Changes to a minibinder against putative enoyl-CoA hydratase 1

The target is putative enoyl-CoA hydratase 1, with this sequence: MSETTTAKTVVPFDEVKNLAGTDLGVTEWREVTQQMIDTFADATDDHQWIHTDPERAKDGPFGAPIAHGFLTLSLIIPFWSELFDVSGVKTKVNYGLDKVRFTSPVKVGSRIRMQITVKEVSEVKGNGLHLVADGTIEIEGQERPAVVATFLSRFYA

The starting minibinder has this sequence: RTALEKRLLAVIEDYADENGFNVFYAEAVLDTFLKQSGGQIRSPENGIRMLEAYLEKHHDAFEQ

Every structure and binding outcome described here comes from computational prediction, and none has been measured.

The first step is Asp60→Met, in helix 3 of the binder. Asp60 forms a salt bridge with target Arg56, rests against target Trp49 and hydrogen bonds through its backbone to target Gln48. Predicted binding is weaker, so the starting design remains the parent, the best design so far and the basis for the next change. The variant cannot be placed reliably on the target, but losing the charge that pairs with the arginine is a plausible cause.

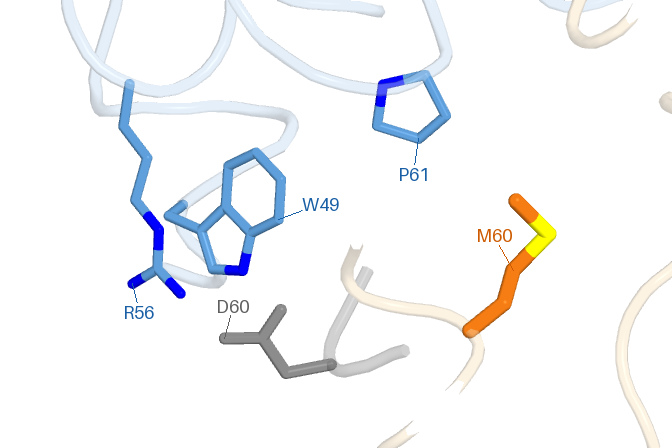
Asp60→Met laid onto the parent's pose, with the old side chain in gray, the new one in orange and target Trp49, Arg56 and Pro61 in blue. Each close-up shows one of several predicted models, with close polar atoms joined by dashes; the text goes by what most predictions agree on, which may be fewer bonds.

Step 2, Asn22→Ala, changes a binder loop residue that hydrogen bonds to the backbone of target Phe102, in a strand. The change is predicted to be deleterious and is dropped. The variant's position is uncertain, though a methyl group cannot hydrogen bond as an amide does, which may explain the cost.

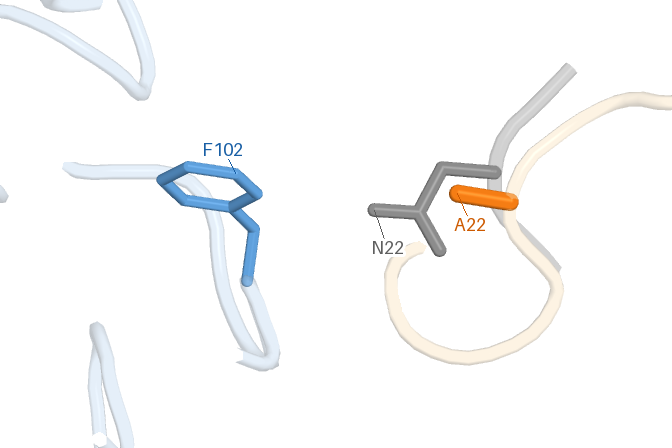
Asn22→Ala beside target Phe102.

Step 3 is Tyr25→Ser, in helix 2. The tyrosine lies against target Phe62 and the stretch from target Phe102 to Pro105. The variant is expected to be a much weaker binder and is discarded. No dependable binding mode emerges, probably because serine is far too small to cover this largely nonpolar patch.

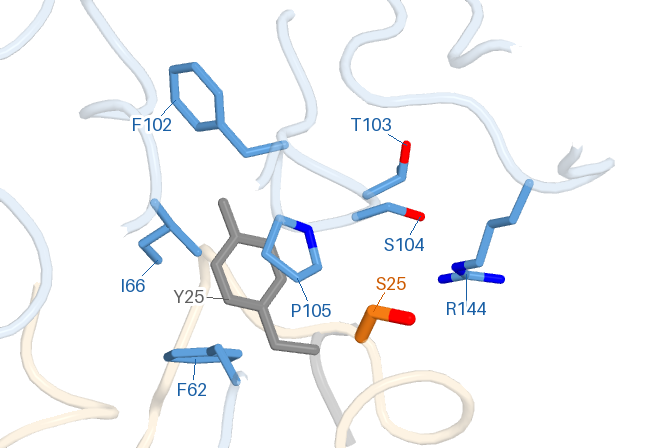
Tyr25→Ser among target residues including Phe62, Phe102 and Pro105.

Step 4, Tyr25→Phe, removes only the hydroxyl from the same ring, on the same patch. This is predicted to be neutral, and the parent keeps tyrosine. Phenylalanine touches the same target residues, although binder His58 loses its hydrogen bond to the backbone of target Asp59. Set beside serine, this suggests that the ring matters much more than the hydroxyl.

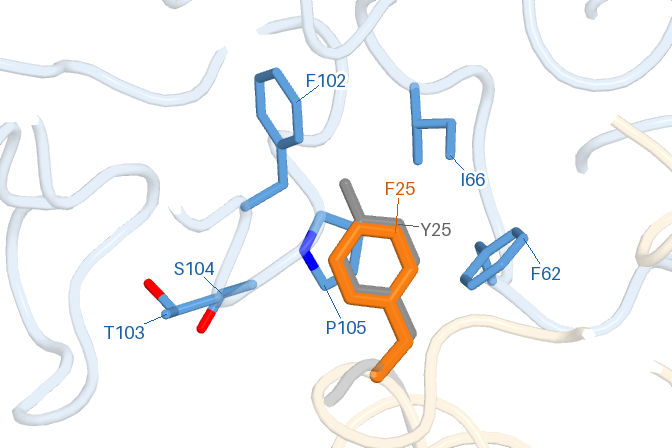
Tyr25→Phe with target Phe62, Ile66 and Phe102 through Pro105.

Step 5, Asp60→Ile, returns to the aspartate that meets target Gln48, Trp49 and Arg56. The change is predicted to destabilize the complex greatly and is not kept. The prediction leaves the new contacts unresolved. Like methionine, isoleucine gives up the salt bridge, and its branching near the backbone may make it harder still to accommodate.

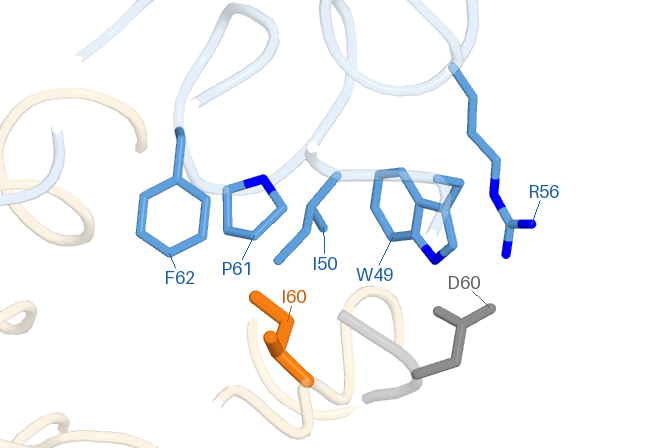
Asp60→Ile laid onto the parent's pose, near target Trp49, Ile50 and Arg56.

Step 6 combines Tyr25→Glu/Gln36→Glu/Asp60→Ser. Tyr25 covers the patch around target Phe102, Gln36 in helix 2 only grazes the target near Asp59 and Gly60, and binder Asp60 pairs with target Arg56. Predicted binding is far weaker, and the parent stands. The variant has no well-defined placement. Putting a charge on a nonpolar patch and removing a salt bridge could both hurt, but the effects cannot be separated.

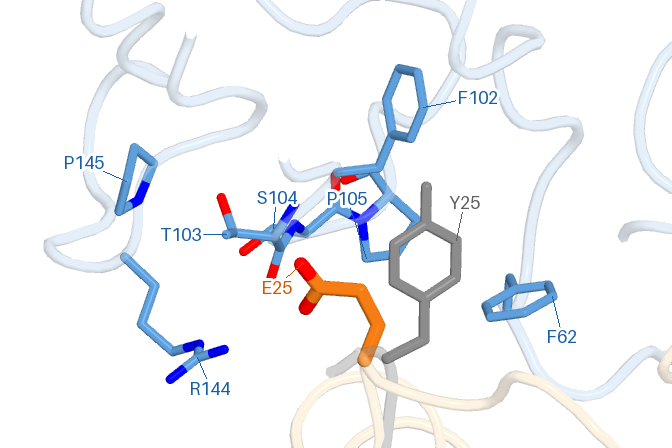
Tyr25→Glu laid onto the parent's pose, near target Phe62, Phe102 and Pro105.

Step 7 is His58→Tyr, in helix 3. The histidine hydrogen bonds to the backbone of target Asp59 and lies against target Gly60 and Pro61. The change is predicted to be beneficial, and this variant becomes the parent. Tyrosine keeps those contacts and also reaches target Trp49. Elsewhere, binder Gln36 gains a hydrogen bond to the target Asp59 backbone and binder Phe62 meets target Phe62, while binder Val29 loses target Pro61 and binder Glu63 loses its backbone bond to target Gln48. The longer aromatic side chain probably helps by adding packing while still offering a polar group.

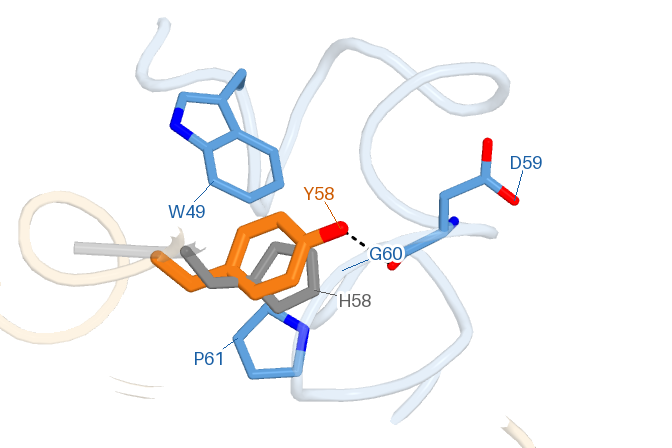
His58→Tyr with target Trp49, Asp59, Gly60 and Pro61.

Step 8 is Phe24→Asp/Thr32→Val/Glu63→Leu. In helix 2, Phe24 touches target Thr103, while Thr32 sits against target Pro61 and Phe62 and hydrogen bonds to the proline's backbone. Binder Glu63 now has no lasting target contact. The set is predicted to be strongly deleterious and is rejected. Asp24 keeps the Thr103 contact and adds a salt bridge to target Arg101 and a backbone hydrogen bond to target Arg144, while Leu63 stays unengaged. Val32 retains the packing and adds target Gly63, but loses the hydrogen bond. The contacts just gained by binder Gln36 and Phe62 also disappear. A poorer hold on the target's Pro61 loop may be responsible, though this step alone cannot assign blame.

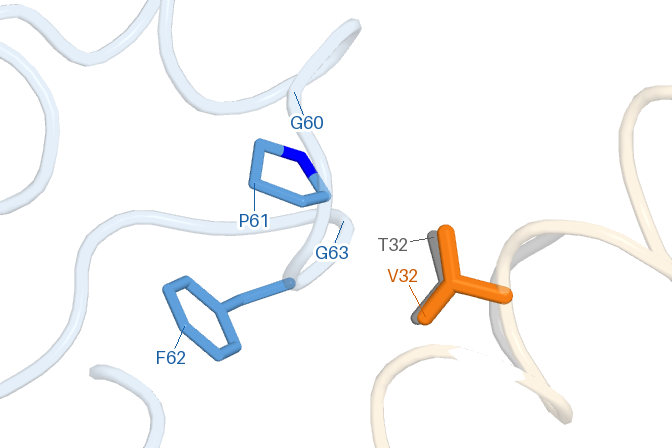
Thr32→Val beside target Gly60, Pro61, Phe62 and Gly63.

Step 9 is Phe24→Trp/Tyr58→Trp/Ala61→Ser. Phe24 touches target Thr103, and both Tyr58 and its helix 3 neighbor Ala61 lie against target Trp49 and Pro61, with Tyr58 also bonding to target Asp59. A much weaker binder is expected, so none of these changes is retained. The modelled arrangement is too uncertain to read. Extra bulk or a new hydroxyl may disturb the fit around target Trp49, but no single change is isolated.

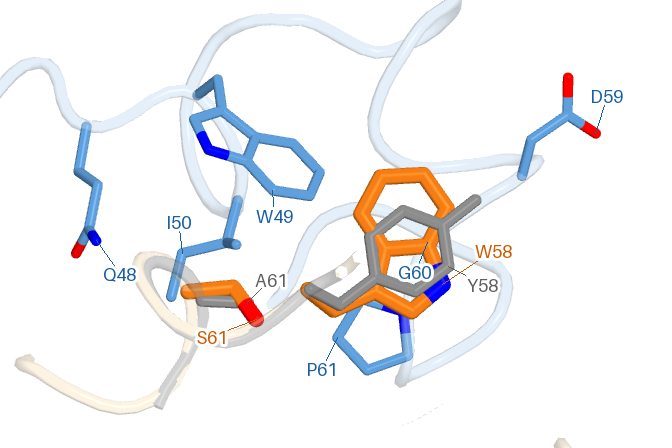
Tyr58→Trp/Ala61→Ser near target Trp49, Asp59 and Pro61.

Step 10 makes Thr32→Val alone, at the threonine that bonds to the backbone of target Pro61. Predicted binding is far weaker, and threonine stays. Valine again touches target Pro61, Phe62 and Gly63 without that bond, and binder Gln36 again loses its bond to target Asp59. Valine has nearly the shape of threonine, so the hydroxyl is the likely key. This change could by itself account for the outcome of step 8.

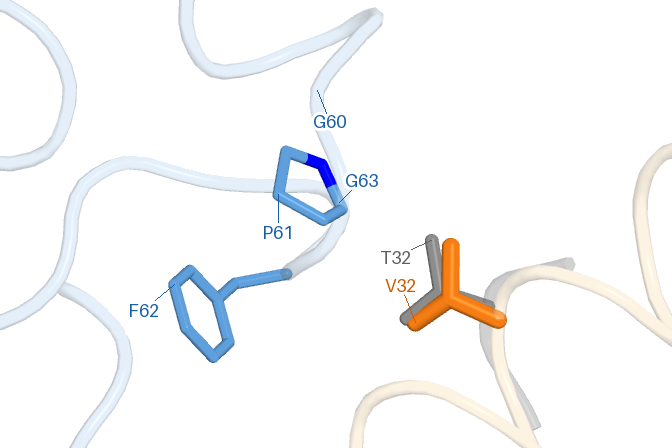
Thr32→Val with the target loop from Gly60 to Gly63.

Step 11 is Phe24→Asp/Ser37→Lys/Met50→Ile. Phe24 rests on target Thr103, whereas Ser37 in helix 2 and Met50 in helix 3 have no persistent target contacts. Together the changes are predicted to stabilize the complex, and all three pass into the new parent. Asp24 still touches Thr103 and forms a salt bridge with target Arg101, while Lys37 and Ile50 remain off the interface. An acid near target Arg101 and Arg144 is an appealing explanation, but the other two changes could contribute through the binder's own fold.

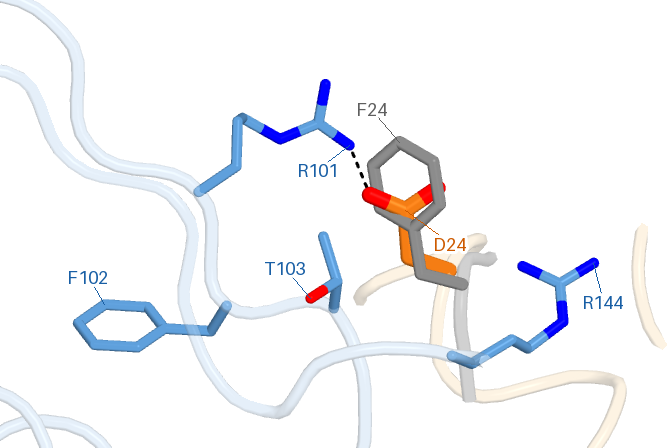
Phe24→Asp with target Arg101, Phe102, Thr103 and Arg144.

Step 12, Ala61→Leu, replaces the methyl group that sits against target Trp49 and Pro61. The change is predicted to be highly deleterious and is set aside. No trustworthy docked arrangement is found. The likely reason is that leucine is too large for this space and holds helix 3 away from the target.

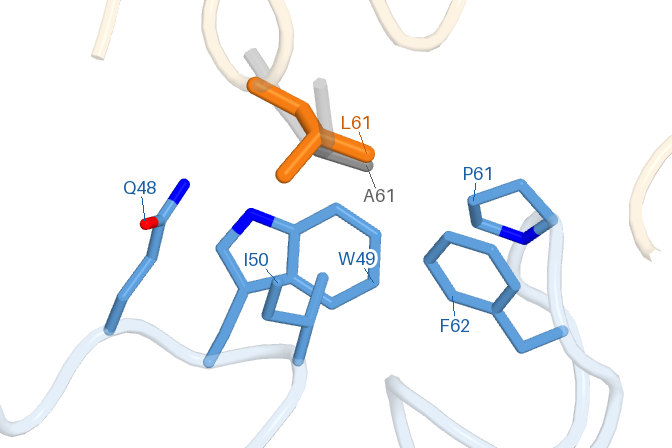
Ala61→Leu among target residues including Trp49, Ile50 and Pro61.

Step 13, Glu52→Arg, reverses a charge at a helix 3 position with no regular target partner. Predicted binding is essentially unchanged, so the parent keeps glutamate. Arginine finds no partner either, which may explain the tolerance, and a new contact between binder Gln64 and target Ile50 brings no clear benefit.

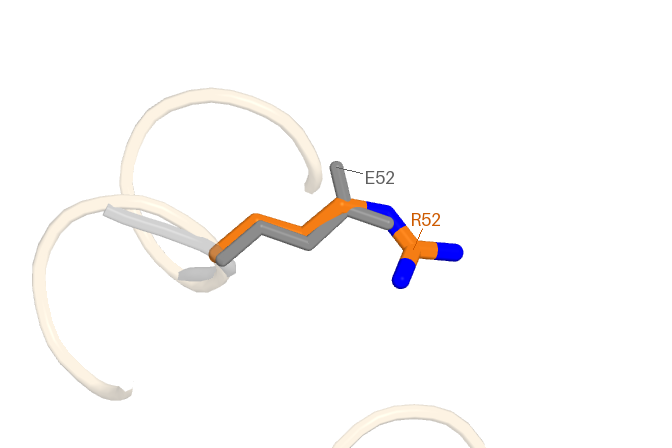
Glu52→Arg, with no target residue close enough to be drawn.

Step 14 is Tyr54→Glu, at a helix 3 residue that leans on target Pro61. The variant is expected to be a far weaker binder and is dropped. Glutamate does not keep the proline contact. Binder Gln36 loses a hydrogen bond to the backbone of target Gly60, binder Tyr58 leaves target Trp49, and binder Phe62 leaves target Phe62, which binder Ala28 now touches. Aromatic rings stack well on proline, and this one may also hold its neighbors in place.

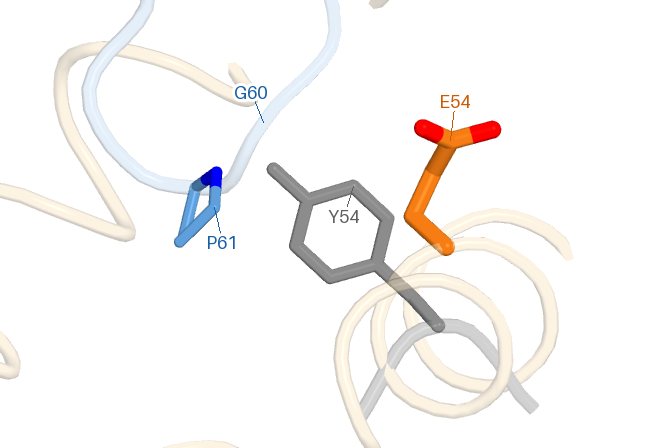
Tyr54→Glu beside target Gly60 and Pro61.

Step 15, Asp17→Glu, lengthens an acidic side chain in helix 1 that has no sustained contact with the target. The change is predicted to be neutral and is not carried forward. Glu17 also stays off the interface, while binder Gln64 picks up target Ile50. So conservative a swap at this distance probably disturbs little.

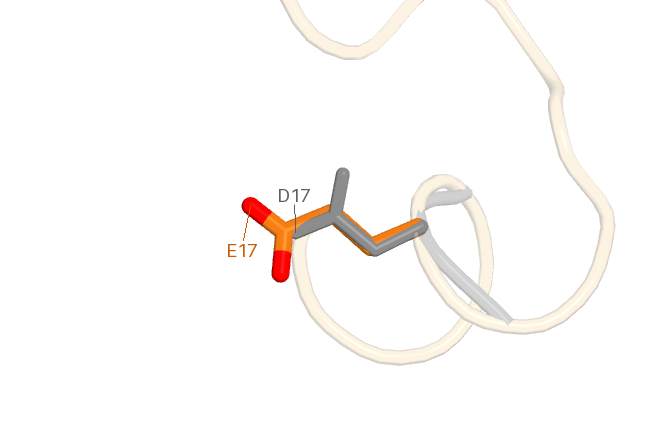
Asp17→Glu, with no target residue near enough to show.

Step 16 is Ala16→Phe, also in helix 1 and also without a consistent target contact. Predicted binding is stronger, and the variant becomes the parent. Phe16 does not engage the target, although binder Gln64 now rests against target Gln48. The contacts do not clearly explain the gain, which might come from better packing within the binder.

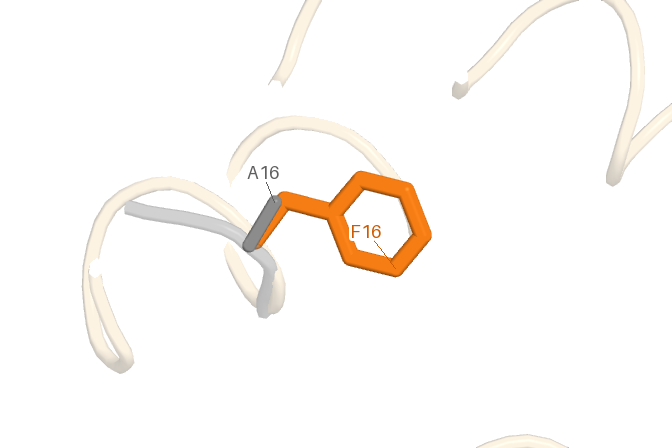
Ala16→Phe, with no target residue within drawing distance.

Step 17 applies Tyr25→Ser to this parent, whose tyrosine still covers target Phe62 and Phe102 through Pro105. The change is predicted to destabilize the complex severely, and tyrosine is retained. Serine only brushes target Pro105. The gains made elsewhere apparently cannot make up for the missing ring.

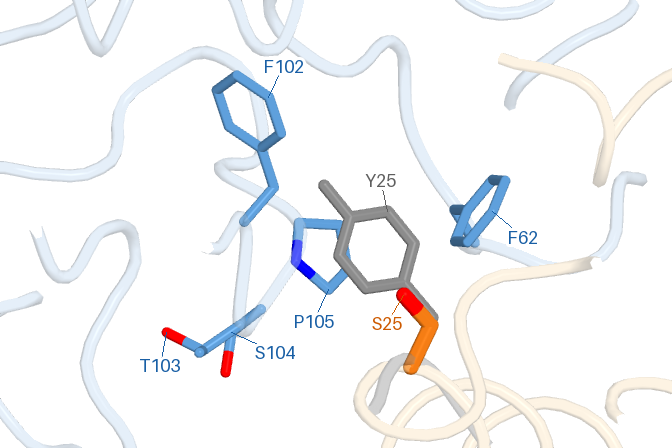
Tyr25→Ser with target Phe62 and Phe102 through Pro105.

The best design overall comes from step 16 and carries Ala16→Phe/Phe24→Asp/Ser37→Lys/Met50→Ile/His58→Tyr. It is expected to be a much stronger binder than the starting design, and its interface is predicted with confidence. Its sequence is: RTALEKRLLAVIEDYFDENGFNVDYAEAVLDTFLKQKGGQIRSPENGIRILEAYLEKYHDAFEQ

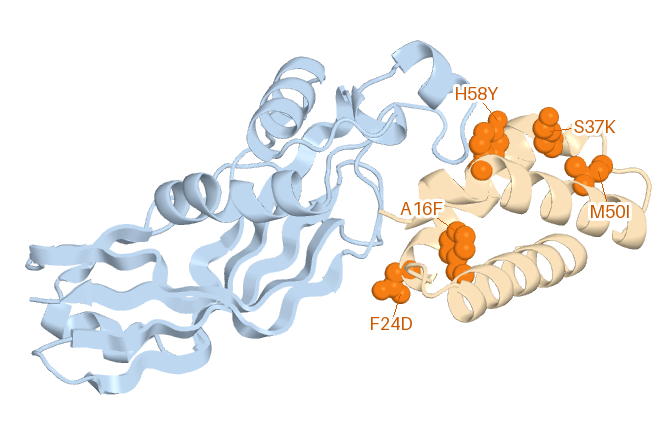
The whole final complex, with the target in pale blue, the binder in pale orange and the side chains that differ from the start as orange spheres.

The predictions favor a binder that uses helices 2 and 3 to hold the target's Pro61 loop, along with target Trp49 and the patch from target Phe102 to Pro105. Aromatic side chains carry much of this interface: tyrosine or phenylalanine at binder position 25, tyrosine at 54 against target Pro61, and tyrosine at 58 reaching target Trp49. Beside them, a small alanine is favored at binder position 61.

The favored polar contacts largely address the target's backbone, with binder Asn22 bonding to target Phe102, binder Thr32 to target Pro61, and binder Gln36 to target Asp59 and Gly60. Aspartate is preferred at binder position 60, although in the final model it hydrogen bonds to target Gln48 and Trp49 without the original salt bridge. Aspartate also appears to suit position 24, where it ends up paired with target Arg144, but it is never tested alone. Phenylalanine at 16 seems to help indirectly.

The predictions disfavor trading the rings at binder positions 25 and 54 for small or acidic side chains, putting a bulky residue at 61, and placing nonpolar residues at 22, 32 or 60, even when the replacement has nearly the same shape.